An isoleucine on a loop of the target, a DUF192 domain-containing protein from a Geminicoccaceae bacterium, lies at the heart of this site, with side chains of a 64-residue minibinder gathered around it. Every structure and change in binding described here is a computer prediction, not an experimental observation.

Target sequence: MLILALGLAGGPPAPAPLARESFSTSELWIGTSSTRHRFVVEMADTPARRSQGLMFRESMPIDRGMLFDFGRIQDVAMWMRNTLIPLDMLFINADGTIHHIIVAAEPQTDTTRSSNGKVAAVLELNGHVSELLGISVGDTVYHAMFGNELVHPPGAAAGN

Starting binder: MIKFKILENGFAEIYKDDEFLKNPKRILVEEDGKFYLYNSNFVDEVDSFETLEEAEEFVEMLGV

Folding the sequences together gives this model.
């Protein structure tokens, strides 16, 4: 689901199901007070990729997600149009800190969900994952786009 | 006592002595009638079980 709410018209509207973008993947870590969690995320880094998002996906592995890179800091609004699975939406500041979380957005709803302020990115995870892992506002997302990528992260060192 | 509550998407909340367990070391996922137990860092190898009770007993023995 994708709506770009701020002065950026976004890319073309999401087309019929046959028009599909391809997505590169990258590694991302989320650090909490107790541990770090590794995800492999698809990159929604062009208008067309952002418009398509996770539409029509019938499932997604628990350790996967999609990172929406808007290329600049702005207010954003997201929706669940044509999105078949519940998603957590994590709105992320330019420094990688989590600004706002929407838990388990209801599938196939057009209701827009606001970032509640300017953000650099949105990370979509399977619904409830943020709660199940104890991920909270103020936690840090580590990824190259924020300039804070972890070097040789030691998996479970903090979460024993 | 460890109990898993399976959510609509197959992911499980963990309760210890009837309290929701925050920051668990392990996460359970149900898929097609089987149960997969991940380390919460998502790096280490998963364990699998045929029944929910087996998964509950395994985590009970290891500690949360």
């Amino acid at each position: 689901m994708l709506i770009l709410a701020l002065g950026l018209a976004g890319g073309p509207p999401a087309p019929a199901p046959l028009a599909r973008e391809s997505f590169s993947t990258s590694e991302l870590w989320i650090g909490t007070s107790s541990t770090r969690h590794r995800f492999v995320v698809e990159m929604a880094d062009t208008p067309a990729r952002r418009s398509q998002g996770l539409m029509f996906r019938e499932s997604m592995p628990i350790d996967r997600g999609m990172l929406f890179d808007f290329g600049r800091i702005q207010d954003v609004a997201m929706w669940m149009r044509n999105t078949l699975i519940p998603l957590d939406m994590l709105f992320i500041n330019a420094d990688g800190t989590i600004h706002h979380i929407i838990v388990a957005a209801e599938p196939q709803t057009d209701t827009t969900r606001s970032s509640n302020g300017k953000v650099a990115a949105v990370l979509e995870l399977n619904g409830h994952v943020s709660e199940l892992l104890g991920i909270s506002v103020g936690d840090t997302v580590y990824h190259a786009m924020f300039g804070n990528e972890l070097v040789h992260p030691p998996g479970a060192a903090a979460g024993n | 006592m460890i109990k898993f509550k399976i959510l609509e998407n197959g992911f499980a909340e963990i309760y210890k002595d009837d309290e929701f367990l925050k920051n668990p070391k392990r996460i359970l996922v149900e898929e097609d009638g089987k149960f997969y137990l991940y380390n919460s860092n998502f790096v280490d190898e998963v364990d699998s079980f045929e029944t929910l009770e087996e998964a509950e007993e395994f985590v009970e023995m290891l500690g949360v």

That isoleucine is I62, and the binder's F11, V29, Y38 and F42 rest against it. The binder's strands also cover V129, L132 and L133 on a target helix, while its loop from S40 to V43 runs along the target strand bearing H37 and R38. Each mutant is made from the template, the best design so far.

What happens with V29->M, on the binder's third strand? Computed binding goes down sharply. Valine sits against the target's I62, and with methionine the binder has no reliably predicted placement. The longer chain may not fit in this setting.

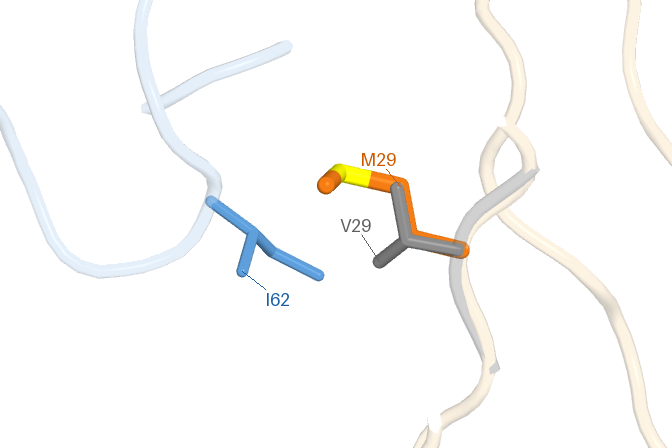
V29->M beside the target's I62, with the old side chain gray, the new one orange and the target's residues blue. The close-ups each come from a single predicted structure, whose polar contacts are dashed; the text goes by what most predictions agree on, which may be fewer bonds.

How about E13->K on the second strand, with P24->E and K25->L in a loop? This mutant loses a great deal of computed binding. Position 13 trades contact with the target's L132 for a salt bridge to E131, and neither new loop residue holds the target steadily. Other contacts go, including the backbone hydrogen bond from the binder's N41 to the target's R38. A new salt bridge need not mean a better interface.

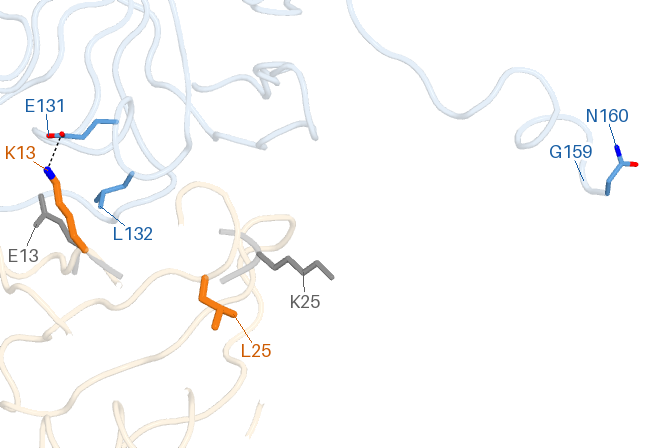
E13->K and K25->L, with the target's E131, L132, G159 and N160.

Suppose we combine L7->V and A12->V, on the first two strands, with F42->K in a loop? Computed binding falls steeply, and the docking becomes uncertain. In the template, L7 lies against the target's H128 and A12 only grazes L132, while F42 nestles among R38, F39, I62, D63 and L133. A charge in that largely oily spot is a plausible cause, though these mutations are not separated.

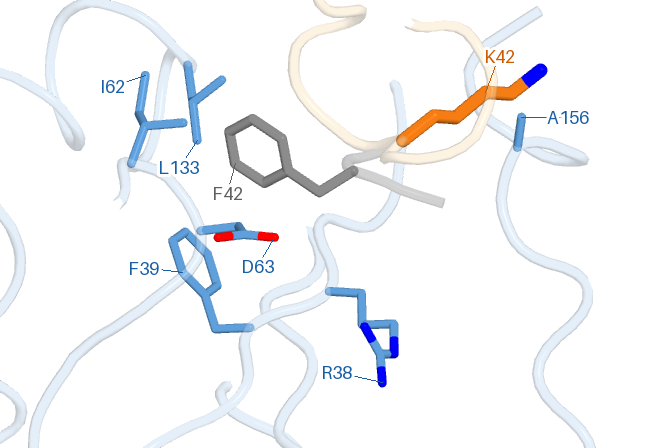
F42->K among the target's R38, F39, I62, D63 and L133.

What does R26->Y do on the third strand? It sends computed binding far down. The arginine has no lasting contact with the target, yet the mutant cannot be placed with confidence. The contacts do not explain this.

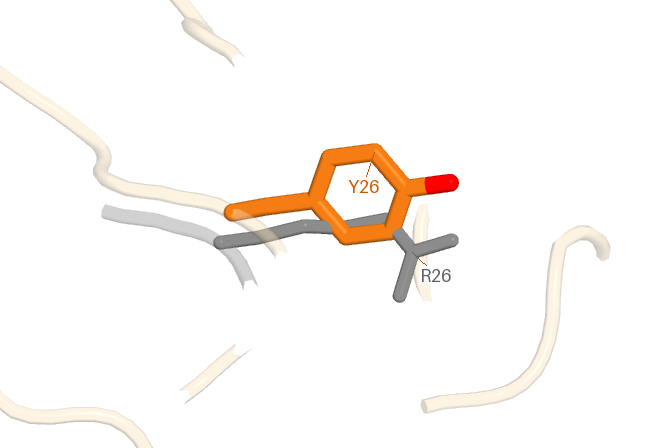
R26->Y, with no target residue near enough to draw.

And F11->W and I27->M on the strands, together with F42->Y in the loop? Computed binding drops heavily, with no dependable arrangement of the pair. The template's F11 fits against the target's I62, N126, V129 and L132, I27 against L132 and L133, and F42 beside I62. Each replacement is bigger or longer, so together they may crowd this hydrophobic surface.

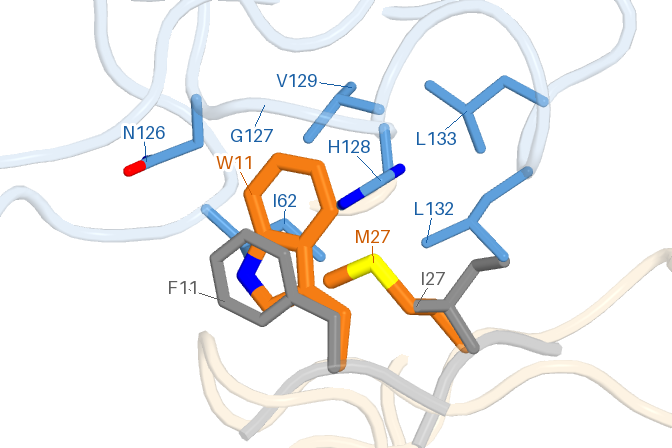
F11->W and I27->M, with the target's I62, N126, V129, L132 and L133.

What of the loop mutations E8->K and N23->Q, plus Y38->F on the fourth strand? There is a large fall in computed binding, and no clear docking. In the template, E8 hydrogen-bonds to the target's H128, N23 does so to S34, and Y38 leans on I62. Reversing a charge, lengthening an amide or removing a hydroxyl could each contribute.

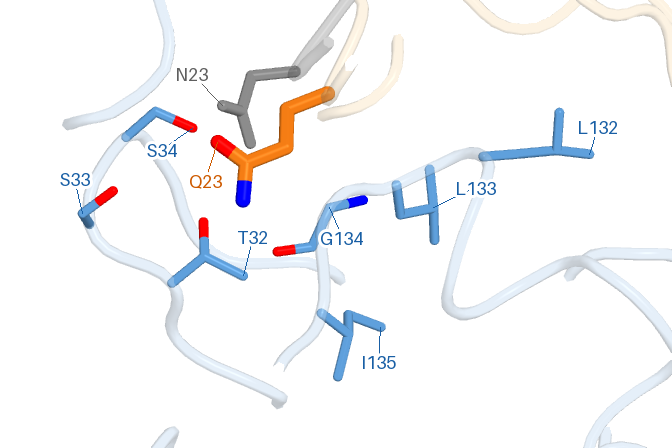
N23->Q near the target's S34, L132, L133 and G134.

How does N9->D fare in the binder's first loop? Computed binding goes down a long way, leaving the binder's position unresolved. Asparagine hydrogen-bonds to the backbone of the target's G127. Aspartate has nearly the same shape, but its side chain is charged and cannot donate a hydrogen bond, which suggests that a donor matters here.

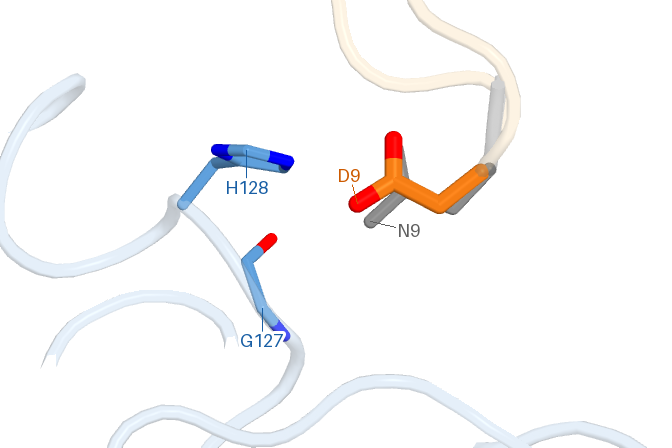
N9->D beside the target's G127 and H128.

What if V29->M comes with N41->E and V43->F in the loop along the target's strand? Computed binding goes up, and this mutant becomes the template. E41 keeps the backbone hydrogen bond to the target's R38 and adds a salt bridge to R36. Where valine touches the target's W29 and R38, F43 reaches H37, R38, F39, I62, D63 and L133, taking over much of the pocket from the binder's F42.

M29 has no steady target contact, so a mutation that is costly alone may be tolerated because the interface has shifted. All three mutations carry forward, and none can claim the gain by itself.

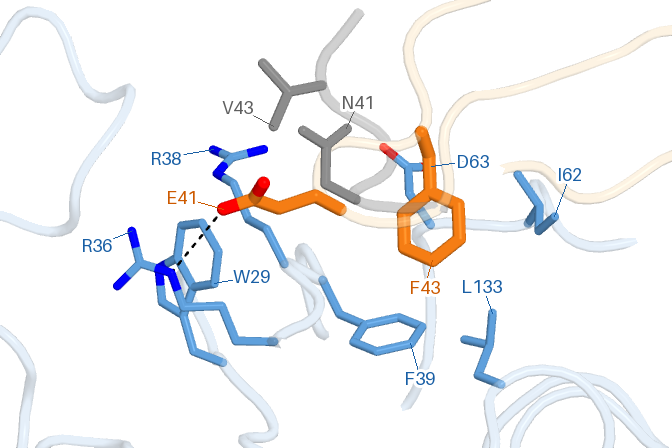
V43->F and N41->E, with the target's W29, R36, R38, F39, I62, D63 and L133.

What follows from E13->D, the same charge on a shorter chain? A steep drop in computed binding. Glutamate lies against the target's L132, which aspartate scarcely reaches. The binder's L7 and I27 lose L132 too, although I27 picks up L133. Glutamate's extra carbon may help cover the leucine, and aspartate is also generally less suited to a strand.

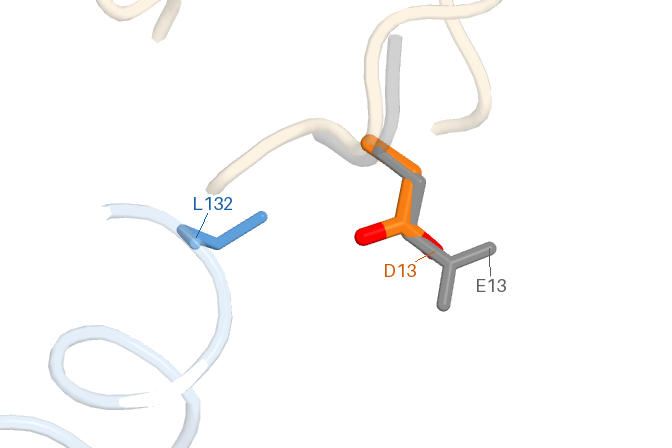
E13->D next to the target's L132.

Where does I27->V take us? Computed binding goes down. In the template, this third-strand isoleucine spans the target's I62 and L132, whereas valine keeps only I62. New contacts from the binder's R26 and V46 to the target's terminal N160 apparently do not make up for thinner coverage of the helix.

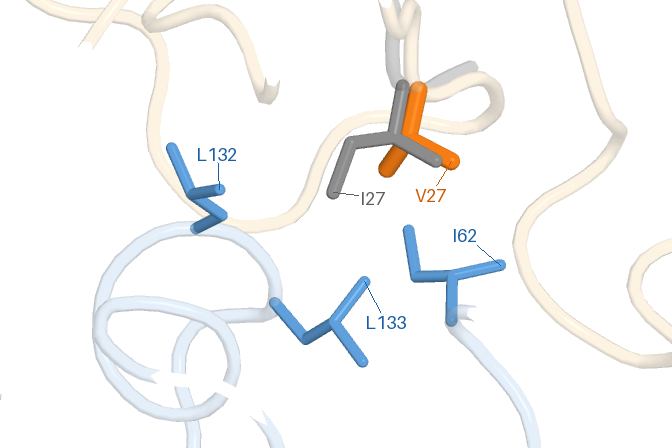
I27->V with the target's I62, L132 and L133.

And A12->M, on the second strand? Computed binding plunges, and the complex has no trustworthy geometry. Alanine just brushes the target's L132, so there is little contact to lose. Perhaps methionine lacks room, either at the interface or within the binder's own fold.

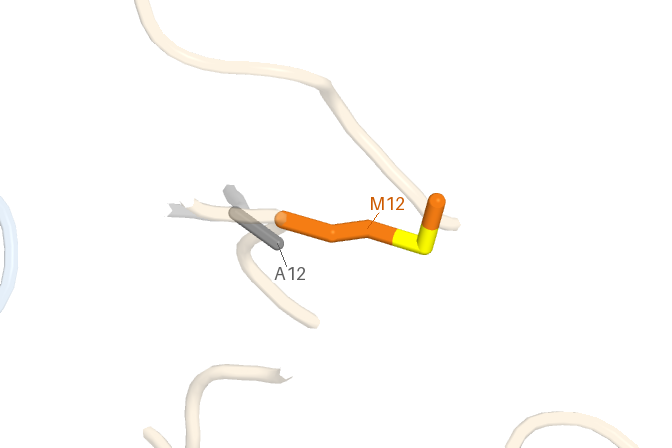
A12->M, with no target residue close enough to show.

What about E57->I, on the binder's helix? Computed binding stays about level, and the template is kept. Neither side chain engages the target steadily, which probably explains why swapping a charge for a hydrocarbon matters so little.

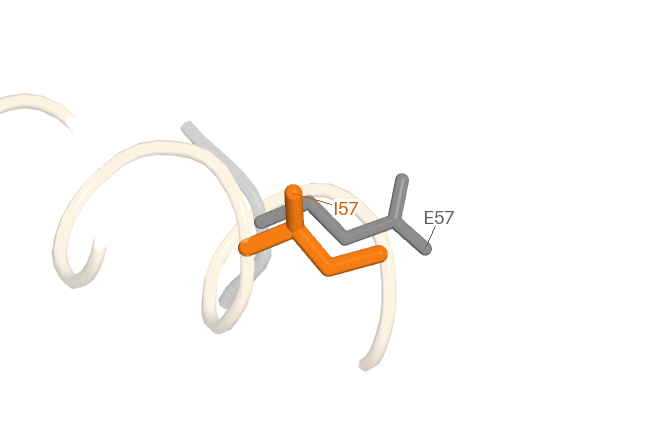
E57->I, with no target residue within drawing range.

What comes of F11->I, F20->I and F42->I together? Computed binding hardly moves, so these are not carried forward. On the second strand, I11 keeps the target's I62 and exchanges N126 and V129 for L132. In the loops, position 20 lets go of the target's L132, while I42 still meets W29 and R38. It seems that aliphatic side chains can stand in for these rings, at least as a set and with the binder's F43 in the pocket.

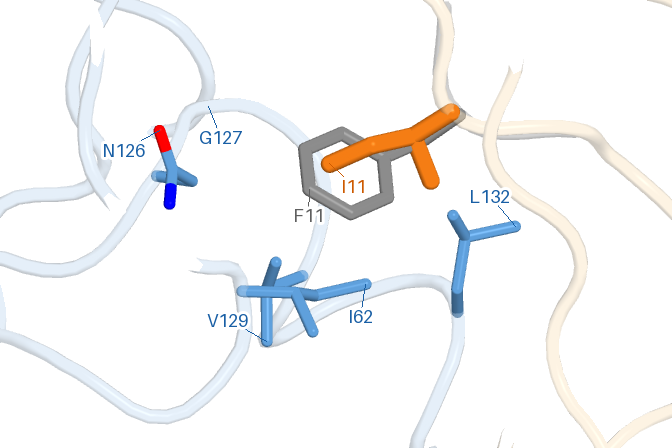
F11->I among the target's I62, N126, G127, V129 and L132.

Suppose I27->G is joined by D47->P on the fifth strand and E57->F on the helix? Computed binding goes far down, and the binder finds no settled place on the target. Glycine removes the side chain that bridges the target's I62 and L132, and since even valine is costly there, that loss is a likely contributor. Neither D47 nor E57 keeps hold of the target, but a proline can disrupt a strand, so the binder's own fold may suffer as well.

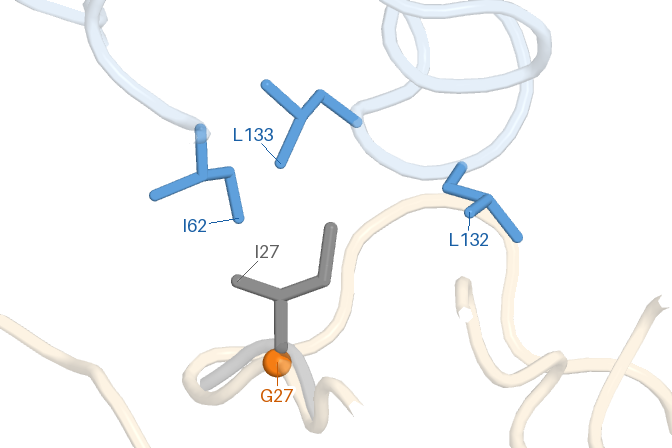
I27->G with the target's I62, L132 and L133.

How does the template respond to F43->E? Its computed binding goes down drastically, and no convincing docking remains. The ring of this loop residue fills the pocket lined by the target's F39, I62 and L133. Glutamate would bring a negative charge among those oily groups and close to the target's D63, probably adding repulsion to the lost packing.

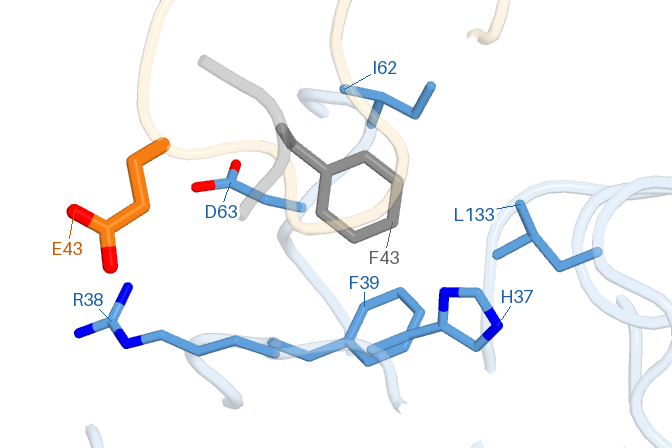
F43->E among the target's H37, R38, F39, I62, D63 and L133.

What if E41->N and F43->V restore the starting loop, with E57->I added on the helix? Computed binding falls a long way, and the placement of the binder becomes doubtful. The mutant gives up both the charge that pairs with the target's R36 and the ring that sits against F39, I62 and L133. Because E57->I makes little difference alone, the loop pair is the probable cause, though its two members are not told apart. Position 57 aside, this is the V29->M mutant again, and the two outcomes agree.

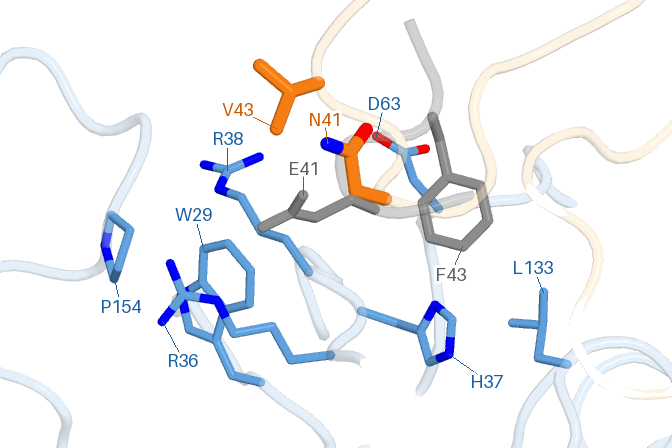
F43->V and E41->N, with the target's W29, R36, H37, R38, D63 and L133.

And what does N23->M do, in the loop before the third strand? Computed binding goes up, and the mutation is carried into the template. Asparagine hydrogen-bonds to the target's S34, whereas methionine gives up that bond and only skims L132 and L133. Around it, the binder's P24 comes to rest on the target's S34 and E8 on P86, while L7 and E13 lose L132, and E13 ends up near the like charge of the target's E131. A nonpolar chain may suit the rim of the leucine patch, but its touch is so light that the contacts explain the gain only in part.

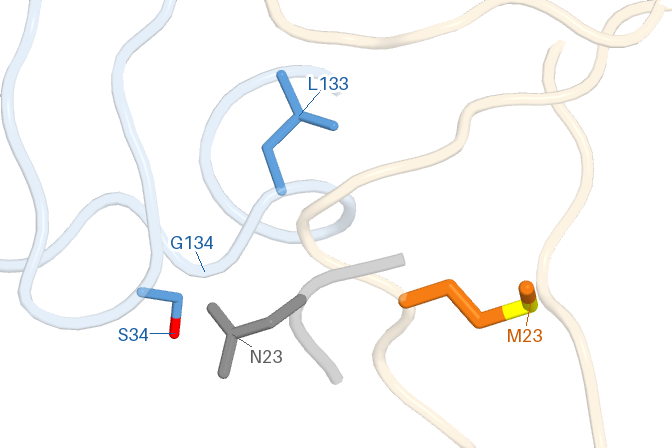
N23->M near the target's S34, L133 and G134.

This last mutant is the best design overall. It carries N23->M, V29->M, N41->E and V43->F, its computed binding is far above that of the starting binder, and its interface is predicted with confidence.

Final binder: MIKFKILENGFAEIYKDDEFLKMPKRILMEEDGKFYLYNSEFFDEVDSFETLEEAEEFVEMLGV

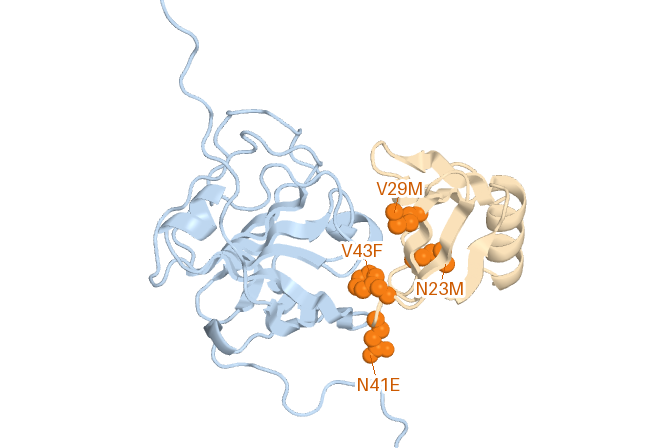
The whole final complex, with the target pale blue, the binder pale orange and the side chains that differ from the start as orange spheres.

So what does this target want from a binder? The predictions favor well-fitted hydrophobic cover for the target's I62 and the neighboring F39, L132 and L133. On the binder, that means a phenylalanine at position 43 to fill the pocket, an isoleucine at 27 long enough to span I62 and the helix, and nonpolar side chains at 11 and 42, where rings and isoleucines do about equally well once F43 is present. Y38 adds to the cover of I62, and methionine is preferred to asparagine at position 23 on the rim.

Around that core, the predictions favor a binder loop whose backbone, at positions 40 and 41, hydrogen-bonds to the target's H37 and R38. Glutamate at 41, lying against the target's R36, does well in company with F43. At the other edge, they favor keeping the binder's N9 for the backbone of the target's G127 and, on less direct evidence, E8 for H128.

They disfavor a charge in the pocket, aspartate at binder positions 9 or 13, a smaller side chain at 27 and a bulky one at 12. Tyrosine at 26 is also costly, although the arginine there has no steady target contact. Context matters too: methionine at 29 lowers computed binding with the starting loop, yet is tolerated alongside E41 and F43.